Fitting a minibinder to a Streptomyces primase/polymerase protein

This site asks a binder to deal with oily and charged surface at once. Isoleucine, leucine and aromatic side chains lie among arginines and acidic residues. Covering a nonpolar group releases water favorably, whereas covering a charge usually costs energy unless a partner is supplied.

The target is a DNA primase/polymerase bifunctional N-terminal domain-containing protein from Streptomyces, possibly just one domain of it. Every structure and outcome here is computed, and none is measured.

Target sequence: MHPDTTSVLPPVDPQSGVLVGPRPDPGLTVVPWLLAAADDPQRARKEWDGGGIALLRCGVSFTAIRLTAGLVQAAADTTDVRDVDAYLGQTLLGGPVFADTRWGLYYLLVPEGTDRLPTRGHGSEDAACLGPNSYLGVPDPTHTTPGAGFSYWCVAPHDSGTLCSPEAVARLLTDGRCRLTAAEADTNA

Starting binder, 87 residues: SKMSKAILINNIITILQDEGFNDAVSMKDLFNVFDGKGVDFKISSEKIEEIIEMLEEYIENEEVEEELEEAIEDLIEELEKELERRR

Backbone model:
């Protein structure tokens, strides 16, 4: 016996299969750990409502690793935005990632104390760890598709508070840098 | 529509980082500038002058949205006021 008949299921329109009925907006109401990083949660909500970006402080709930799009694309072995976002979701195992499309940057949210990643050394301009008390422009949690504006969530934050594993980020950095080096060797050869 | 202060500050921080000034003006300083609060800049007058020159070159040499250009000019004005206050 395998049907799960005890779960609360949202109603579904039988003609379309689309969920019907009241559904809260989980991005605005169910990510309290994200708002805990705001100096003033009411202002953060207004910033999201007005322009889709709120300034949140690193060093409270999370910090971030900033990566260039070139590094992330190399790690994913593609420049297709949808394929890169799928790669990020799979590789970071549901850890939240957002992209700043104007600057070609990806932000991977990681636990505090993740300042010992190999972001320095090779390609220091391709990766940086934001320190505590840095502010970060974080997109509205409901902005989950590219082209919706300034920034969007490649991998949306979850109310569980799950963050990107530092080990997964380090592997991504290694793969991306290795592939950039290999691509440059092929071009020069 | 109008860019939010958060968007403007995020863009300015990115510019400062790219030009090597990421530790010179804090996010708190920028936040206070665009909230209309007083700012106690903790960098030298020489560093302030370098930042002003870089910001002026940036808006002259880059294609900058009007709202971001206005925000950068507001920051320059605050830095110039700080230099005047230090005389």
């Amino acid at each position: 016996m395998h049907p799960d008949t005890t779960s609360v299921l949202p109603p579904v329109d039988p003609q379309s299969g689309v969920l019907v009925g009241p559904r809260p907006d989980p991005g605005l109401t169910v990510v309290p750990w994200l708002l805990a990083a705001a100096d003033d949660p009411q202002r953060a909500r207004k910033e999201w409502d007005g322009g889709g970006i709120a300034l949140l402080r690193c060093g409270v709930s999370f910090t971030a690793i900033r990566l260039t799009a070139g590094l992330v694309q190399a790690a994913a072995d593609t420049t297709d935005v949808r394929d890169v976002d799928a790669y990020l979701g799979q590789t970071l195992l549901g850890g939240p990632v957002f992209a700043d499309t104007r600057w070609g940057l990806y932000y991977l949210l990681v636990p505090e104390g993740t300042d010992r990643l190999p972001t320095r050394g090779h390609g220091s301009e391709d990766a940086a760890c934001l320190g505590p008390n840095s502010y970060l422009g974080v997109p509205d949690p409901t902005h989950t598709t590219p082209g919706a504006g300034f920034s969007y969530w490649c991998v949306a934050p979850h109310d569980s508070g799950t963050l990107c594993s530092p080990e997964a980020v380090a592997r991504l950095l290694t793969d991306g840098r290795c592939r950039l080096t290999a691509a440059e060797a092929d071009t020069n050869a | 529509s109008k860019m939010s202060k958060a968007i403007l500050i995020n863009n300015i921080i990115t510019i400062l980082q790219d030009e090597g000034f990421n530790d010179a003006v804090s996010m708190k300083d920028l936040f206070n500038v665009f909230d209309g609060k007083g700012v106690d800049f903790k960098i030298s007058s020489e560093k302030i002058e370098e930042i002003i020159e870089m910001l002026e070159e940036y808006i002259e040499n880059e294609e900058v949205e009007e709202e971001l250009e206005e925000a950068i000019e507001d920051l320059i004005e605050e830095l110039e006021k700080e230099l005047e206050r230090r005389r």

All edits are in the binder. Each design is made from, and compared with, the best so far, called the working design.

Q: Binder Asn11, on the first helix, hydrogen-bonds to Trp103 in a target loop. How would binding shift with N11V?

A: It is predicted to weaken, and no reliable bound arrangement emerges. A short, branched, wholly nonpolar side chain may suit this spot poorly.

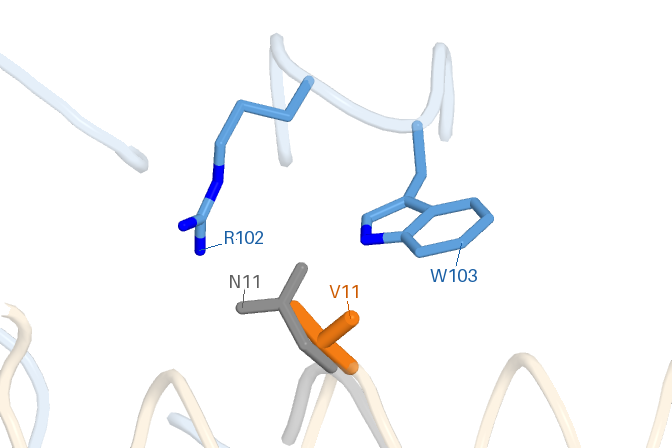
N11V, overlaid on the earlier pose, near target Arg102 and Trp103, with the old side chain gray, the new one orange and target residues blue. Throughout, dashed lines are the polar contacts of just the one model drawn; the text counts only contacts that most of the models share.

Q: Binder Ile7, on the first helix, rests against target Gly51, Ile53 and Phe150. What is the expected outcome of I7E relative to the working design?

A: Binding is expected to be impaired. The binder cannot be placed with confidence, plausibly because a carboxylate would shed water in this nonpolar patch without gaining a partner.

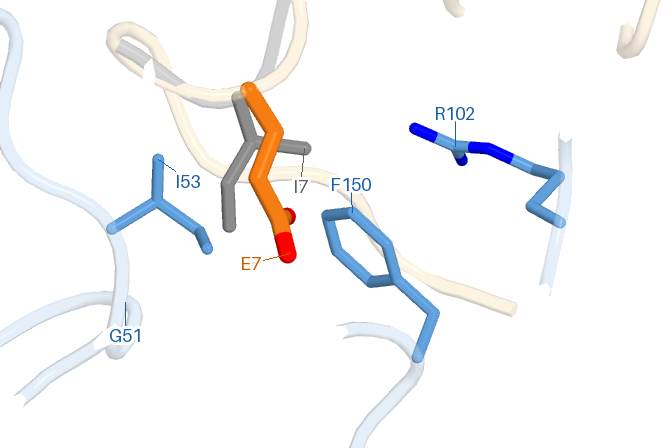
I7E with target Gly51, Ile53, Arg102 and Phe150.

Q: N11H replaces the binder asparagine that hydrogen-bonds to target Trp103. Does binding get worse or better?

A: Most likely neither, by prediction, so Asn11 stays. Histidine lies against Trp103, and ring contact may make up for the hydrogen bond. Binder Met3 and Glu65 gain contact with target Phe150 and Arg102 respectively, while binder Ile7 leaves target Gly51 and binder Thr14 leaves Trp103.

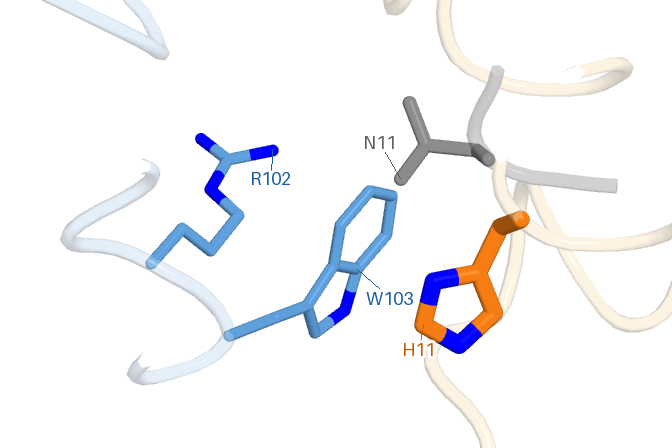
N11H beside target Arg102 and Trp103.

Q: On the binder's first helix, Ala6 touches target Glu47 and Leu55, and Asn11 bonds to target Trp103. Is it true that A6Y with N11M would leave binding unaffected?

A: No, predicted binding drops, and the binder's placement is uncertain. Tyrosine may crowd the space that alanine fills, and methionine lacks asparagine's polar amide, but their effects cannot be separated.

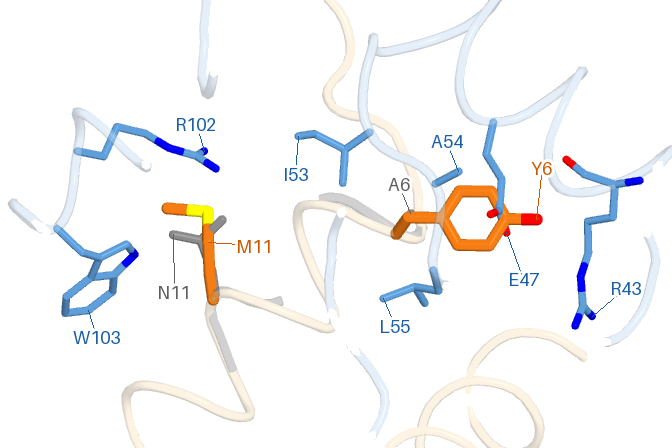
A6Y and N11M, overlaid on the earlier pose, with target Glu47, Leu55, Arg102 and Trp103.

Q: Binder Asp18, farther along the first helix, only grazes target Trp103. How would binding shift with D18N?

A: It is predicted to strengthen greatly, and this becomes the working design. Asn18 hydrogen-bonds to Arg66 on a target strand. Aspartate might seem the natural partner for arginine, but a neutral amide of similar size may accept the bond while paying less to leave water.

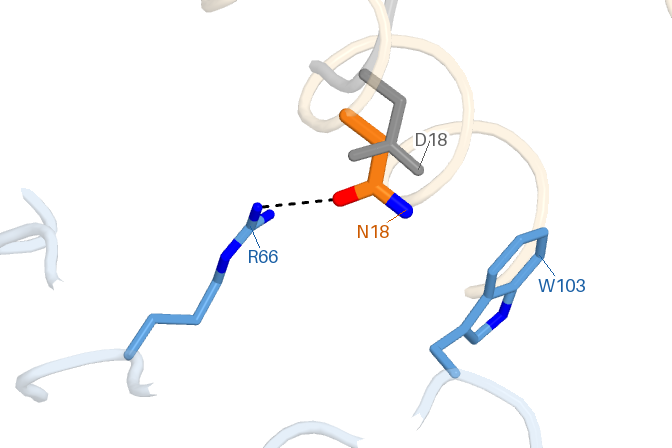
D18N with target Arg66 and Trp103.

Q: Neighboring binder Gln17 also hydrogen-bonds to target Arg66. What outcome is expected for Q17F?

A: Computed binding is impaired. Phenylalanine lies against target Arg66 and Ala128, but that contact apparently does not repay the lost hydrogen bond.

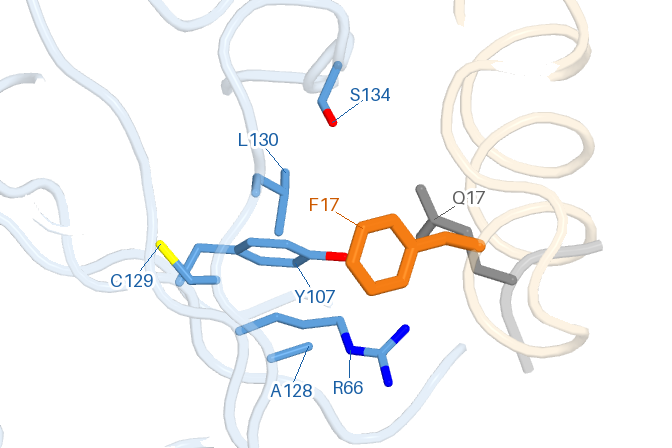
Q17F among target Arg66, Tyr107, Ala128 and Leu130.

Q: Q17V puts valine in place of the same binder glutamine, the partner of target Arg66. Is binding worse or better?

A: Far worse, in the prediction, with no dependable pose. Valine's side chain is shorter and cannot hydrogen-bond, so both edits at this position suggest a need for reach and a polar tip.

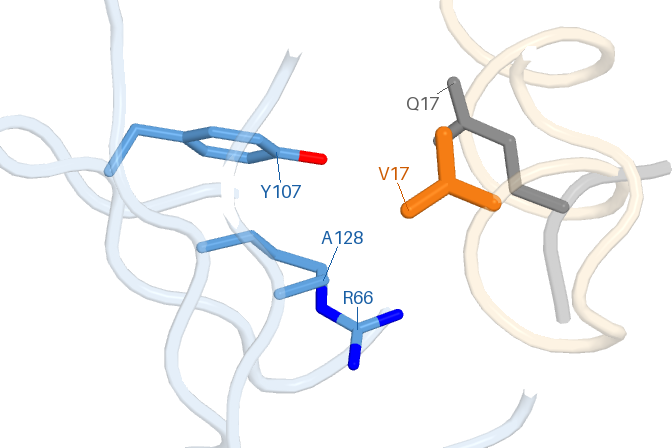
Q17V near target Arg66, Tyr107 and Ala128.

Q: Binder Ala6 meets target Glu47 and Leu55, while binder Ile7 meets target Gly51, Ile53 and Phe150. Would A6Y with I7L leave binding unaffected?

A: No, modelled binding drops sharply, and no convincing complex forms. Both designs containing A6Y fare poorly, which casts suspicion on its bulk. It is never tested alone, however, and leucine's different branching could also matter.

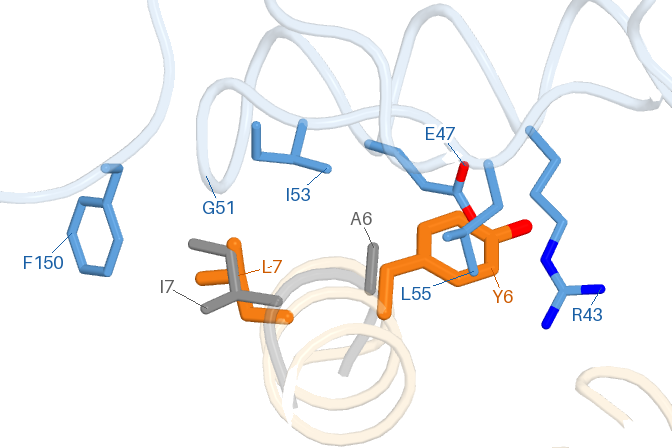
A6Y and I7L, overlaid on the earlier pose, with target Glu47, Gly51, Ile53, Leu55 and Phe150.

Q: Binder Asn10 lightly brushes target Leu55, Asp100 and Gly137, and binder Asn11 both bonds to and leans on target Trp103. How would binding shift with N10L and N11W?

A: It is predicted to weaken greatly. The binder moves, and its Ile7 leaves the nonpolar patch. Its Leu10 now meets target Pro118, Ala170 and Leu173, while its Trp11 lies along target Arg116, Leu117 and Pro118 and bonds to the Arg116 backbone. Replacing two amides with larger, oily groups may favor a different, poorer fit.

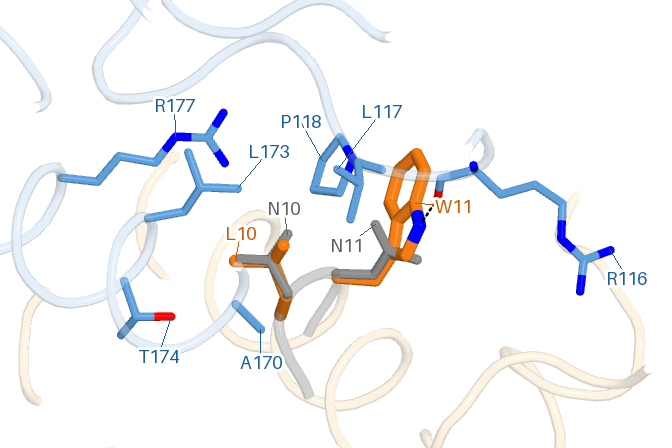
N10L and N11W, with the old binder overlaid on the new pose, near target Arg116, Leu117, Pro118, Ala170 and Leu173.

Q: Target Trp103 is held by binder Asn11 and just skimmed by Tyr58 on the binder's third helix. What is the expected outcome of N11V with Y58H?

A: Binding is expected to be severely impaired, and the pose is unresolved. N11V alone is unfavorable in the starting binder, so it probably contributes. The share due to Y58H is unknown.

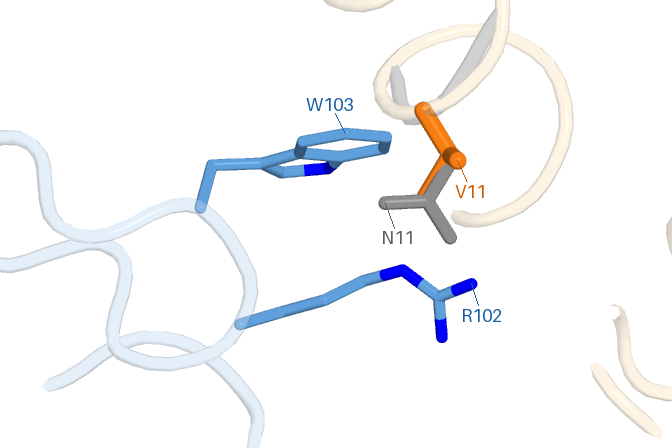
N11V, overlaid on the earlier pose, beside target Arg102 and Trp103.

Q: Binder Thr14 sits against target Trp103, and Met27, on the binder's second helix, against target Leu55 and Tyr135. Does binding get worse or better with T14V and M27L?

A: Better, by prediction, and both edits enter the working design. Each new residue keeps the same partners, and binder Asn10 gains contact with target Gly137. Valine swaps a hydroxyl for a methyl, which may suit the tryptophan ring, and leucine has less flexibility to lose than methionine. Neither edit can be credited alone.

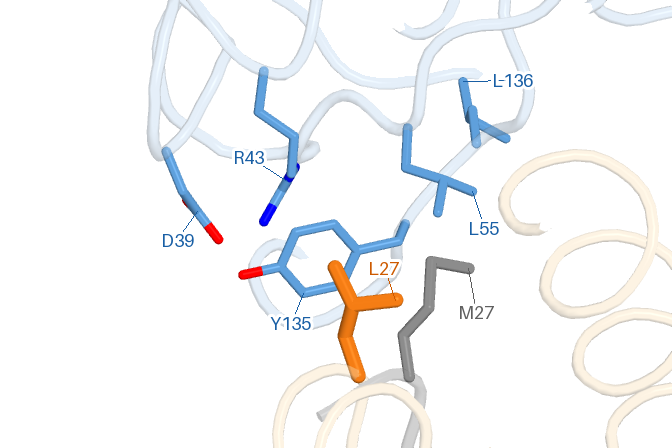
M27L with target Leu55, Tyr135 and Leu136.

Q: Binder Phe31, on the second helix, contacts target Arg43 and Leu55. Is it true that F31R would leave binding unaffected?

A: No, predicted binding rises, and the edit is carried forward. Arg31 lies against target Arg43 and forms a salt bridge with target Glu47. That bridge seems to outweigh both the nearby like charge and a lost contact between binder Ala6 and target Leu55.

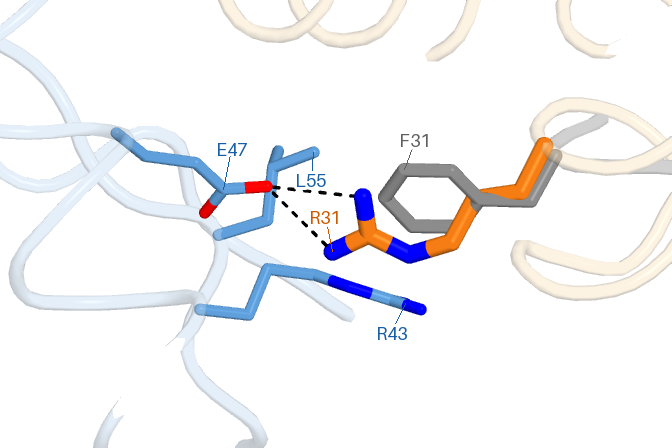
F31R with target Arg43, Glu47 and Leu55.

Q: Binder Asn11 now touches target Arg102 as well as bonding to Trp103, and binder Arg31 pairs with target Glu47. How would binding shift with N11S and R31E?

A: It is predicted to weaken. Ser11 hydrogen-bonds to target Arg102, and Glu31 forms a salt bridge with target Arg43. Binder Ala6 regains target Leu55, while binder Asn10 loses target Ile53. The new pairings may be worth less than the old ones, though either edit could be responsible.

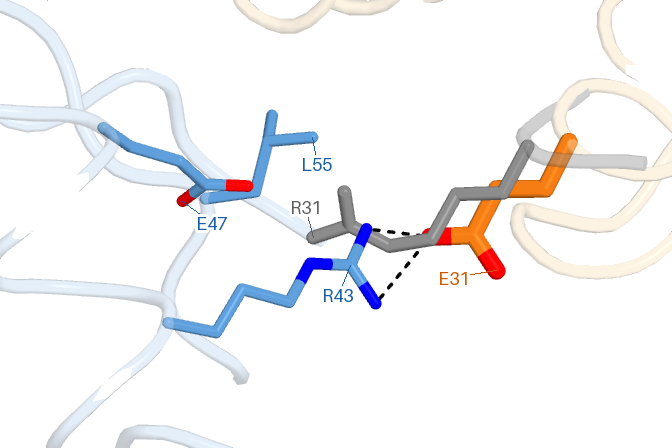
R31E with target Arg43, Glu47 and Leu55.

Q: N11E replaces the binder amide that meets target Arg102 and Trp103 with an acid. What is the expected outcome?

A: Computed binding is comparable, and the working design stands. Glu11 bonds to and rests on Trp103 and adds a salt bridge to Arg102. It also approaches negatively charged target Asp100, which loses its hydrogen bond to binder Asn10, so gains and costs may cancel.

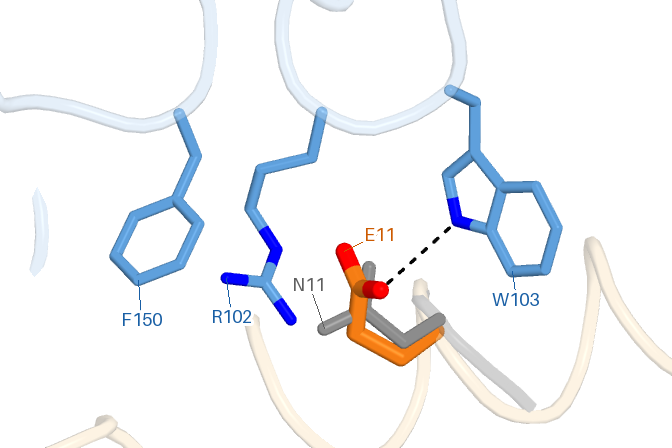
N11E near target Arg102, Trp103 and Phe150.

Q: Binder Ile7 still covers target Gly51, Ile53 and Phe150. Does I7M make binding worse or better?

A: Neither, as modelled, so Ile7 stays. Methionine keeps Gly51 and Ile53 but misses Phe150. Binder Ala6 picks up target Leu55, and binder Asn10 parts from target Ile53. The patch appears to tolerate this flexible nonpolar chain more readily than a charge.

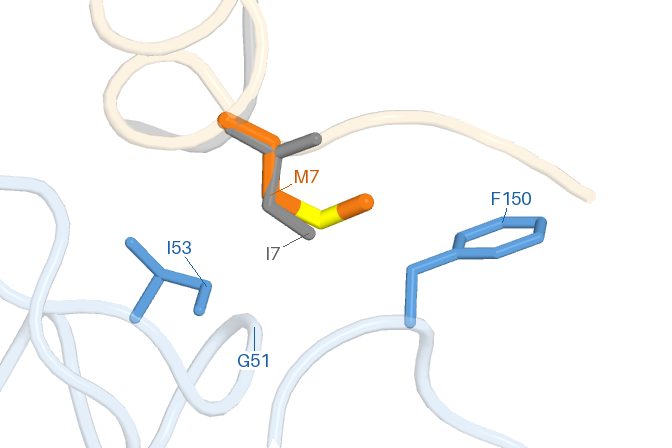
I7M with target Gly51, Ile53 and Phe150.

Q: In the binder's loops, Ser4 scarcely reaches target Gly51, and Glu65 forms a salt bridge with target Arg102. Would S4H with E65Q leave binding unaffected?

A: No, predicted binding falls steeply. His4 contacts target Gly50 and Gly51 and bonds to the Gly50 backbone, while Gln65 hardly meets Arg102. The binder shifts, and its Asn10 loses target Ile53 and Asp100. The missing salt bridge, the added bulk or both could be the cause.

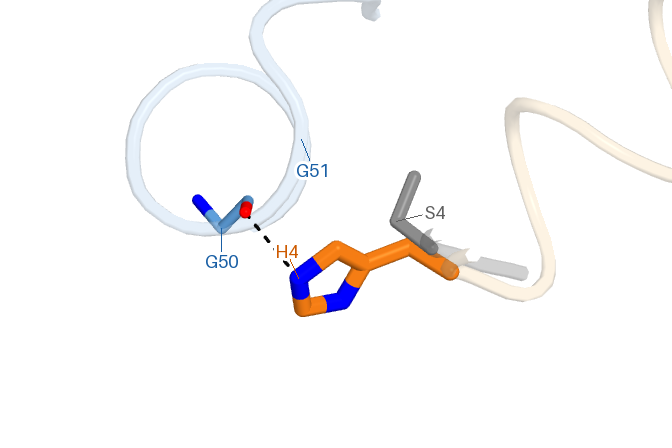
S4H beside target Gly50 and Gly51.

Q: Binder Asn11 remains against target Arg102 and bonded to target Trp103. How would binding shift with N11Y?

A: It is predicted to stay about level, and the edit is not kept. Tyr11 hydrogen-bonds to target Asp100 and lies against it, Trp103 and Phe150. Binder Ala6 and Leu68 gain target Leu55 and Trp103 respectively. These gains may be offset as binder Asn10 loses its own bond to Asp100 and binder Ile7 loses target Gly51.

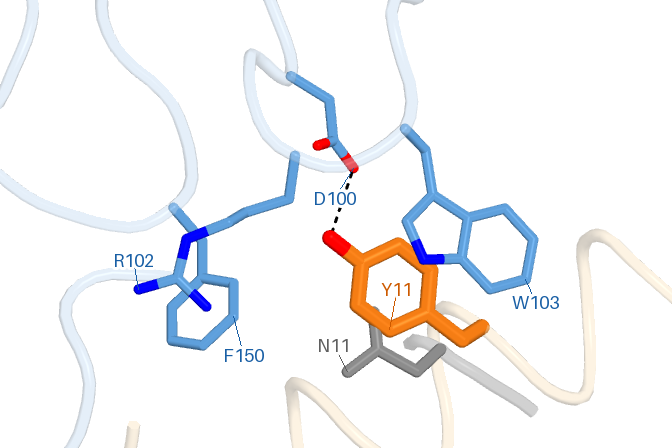
N11Y among target Asp100, Arg102, Trp103 and Phe150.

Q: Binder Arg31 lies along target Arg43 and bridges to target Glu47. What is the expected outcome of R31K?

A: Binding is expected to be greatly impaired. Lysine stays against Arg43 without bridging to Glu47, and binder Asn10 loses its bond to target Asp100. The shorter side chain probably keeps the repulsion while forfeiting the compensation.

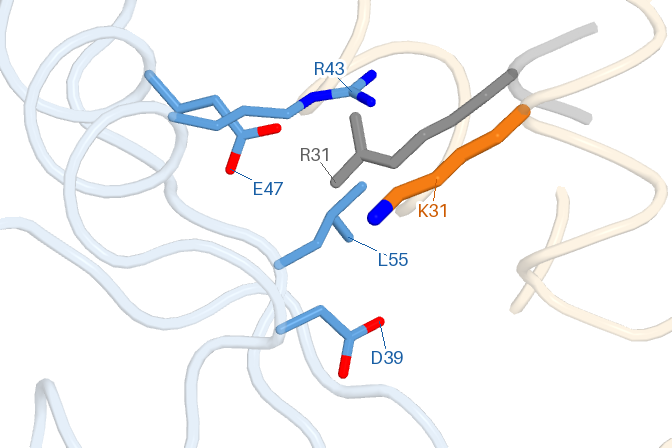
R31K with target Asp39, Arg43, Glu47 and Leu55.

The best design overall carries T14V, D18N, M27L and F31R. It is predicted to bind far better than the start, through a confidently modelled interface.

Final sequence: SKMSKAILINNIIVILQNEGFNDAVSLKDLRNVFDGKGVDFKISSEKIEEIIEMLEEYIENEEVEEELEEAIEDLIEELEKELERRR

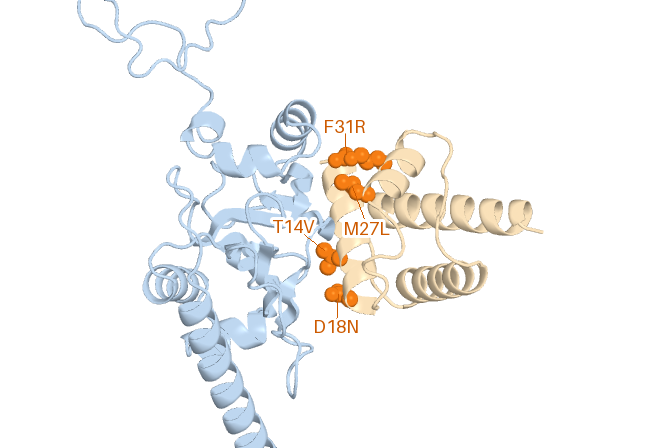
The whole final complex, with the target pale blue, the binder pale orange and side chains that differ from the start as orange spheres.

The predictions favor a binder whose first helix carries most of the interface. Its nonpolar side chains cover the target's nonpolar ones: isoleucine or methionine at position 7 on target Ile53, Ile9 on target Leu55, and Val14 and Ile15 on target Trp103. Its amides meet the target's charges, with Gln17 and Asn18 bonding to target Arg66, and Asn10 to target Asp100 and the Gly137 backbone. Binder position 11 accepts asparagine, histidine, glutamate or tyrosine, all of which offer a polar group.

Beyond that helix, the favored binder sets Leu27 against target Leu55 and Tyr135, pairs Arg31 with target Glu47, and keeps Glu65 beside target Arg102. The predictions argue against glutamate at binder position 7, valine at 11, nonpolar replacements at 17 and lysine at 31. Less firmly, because the edits come in pairs, they also discourage bulk at binder positions 4 and 6, oily groups at 10 and 11 together, and removing the charge at 65.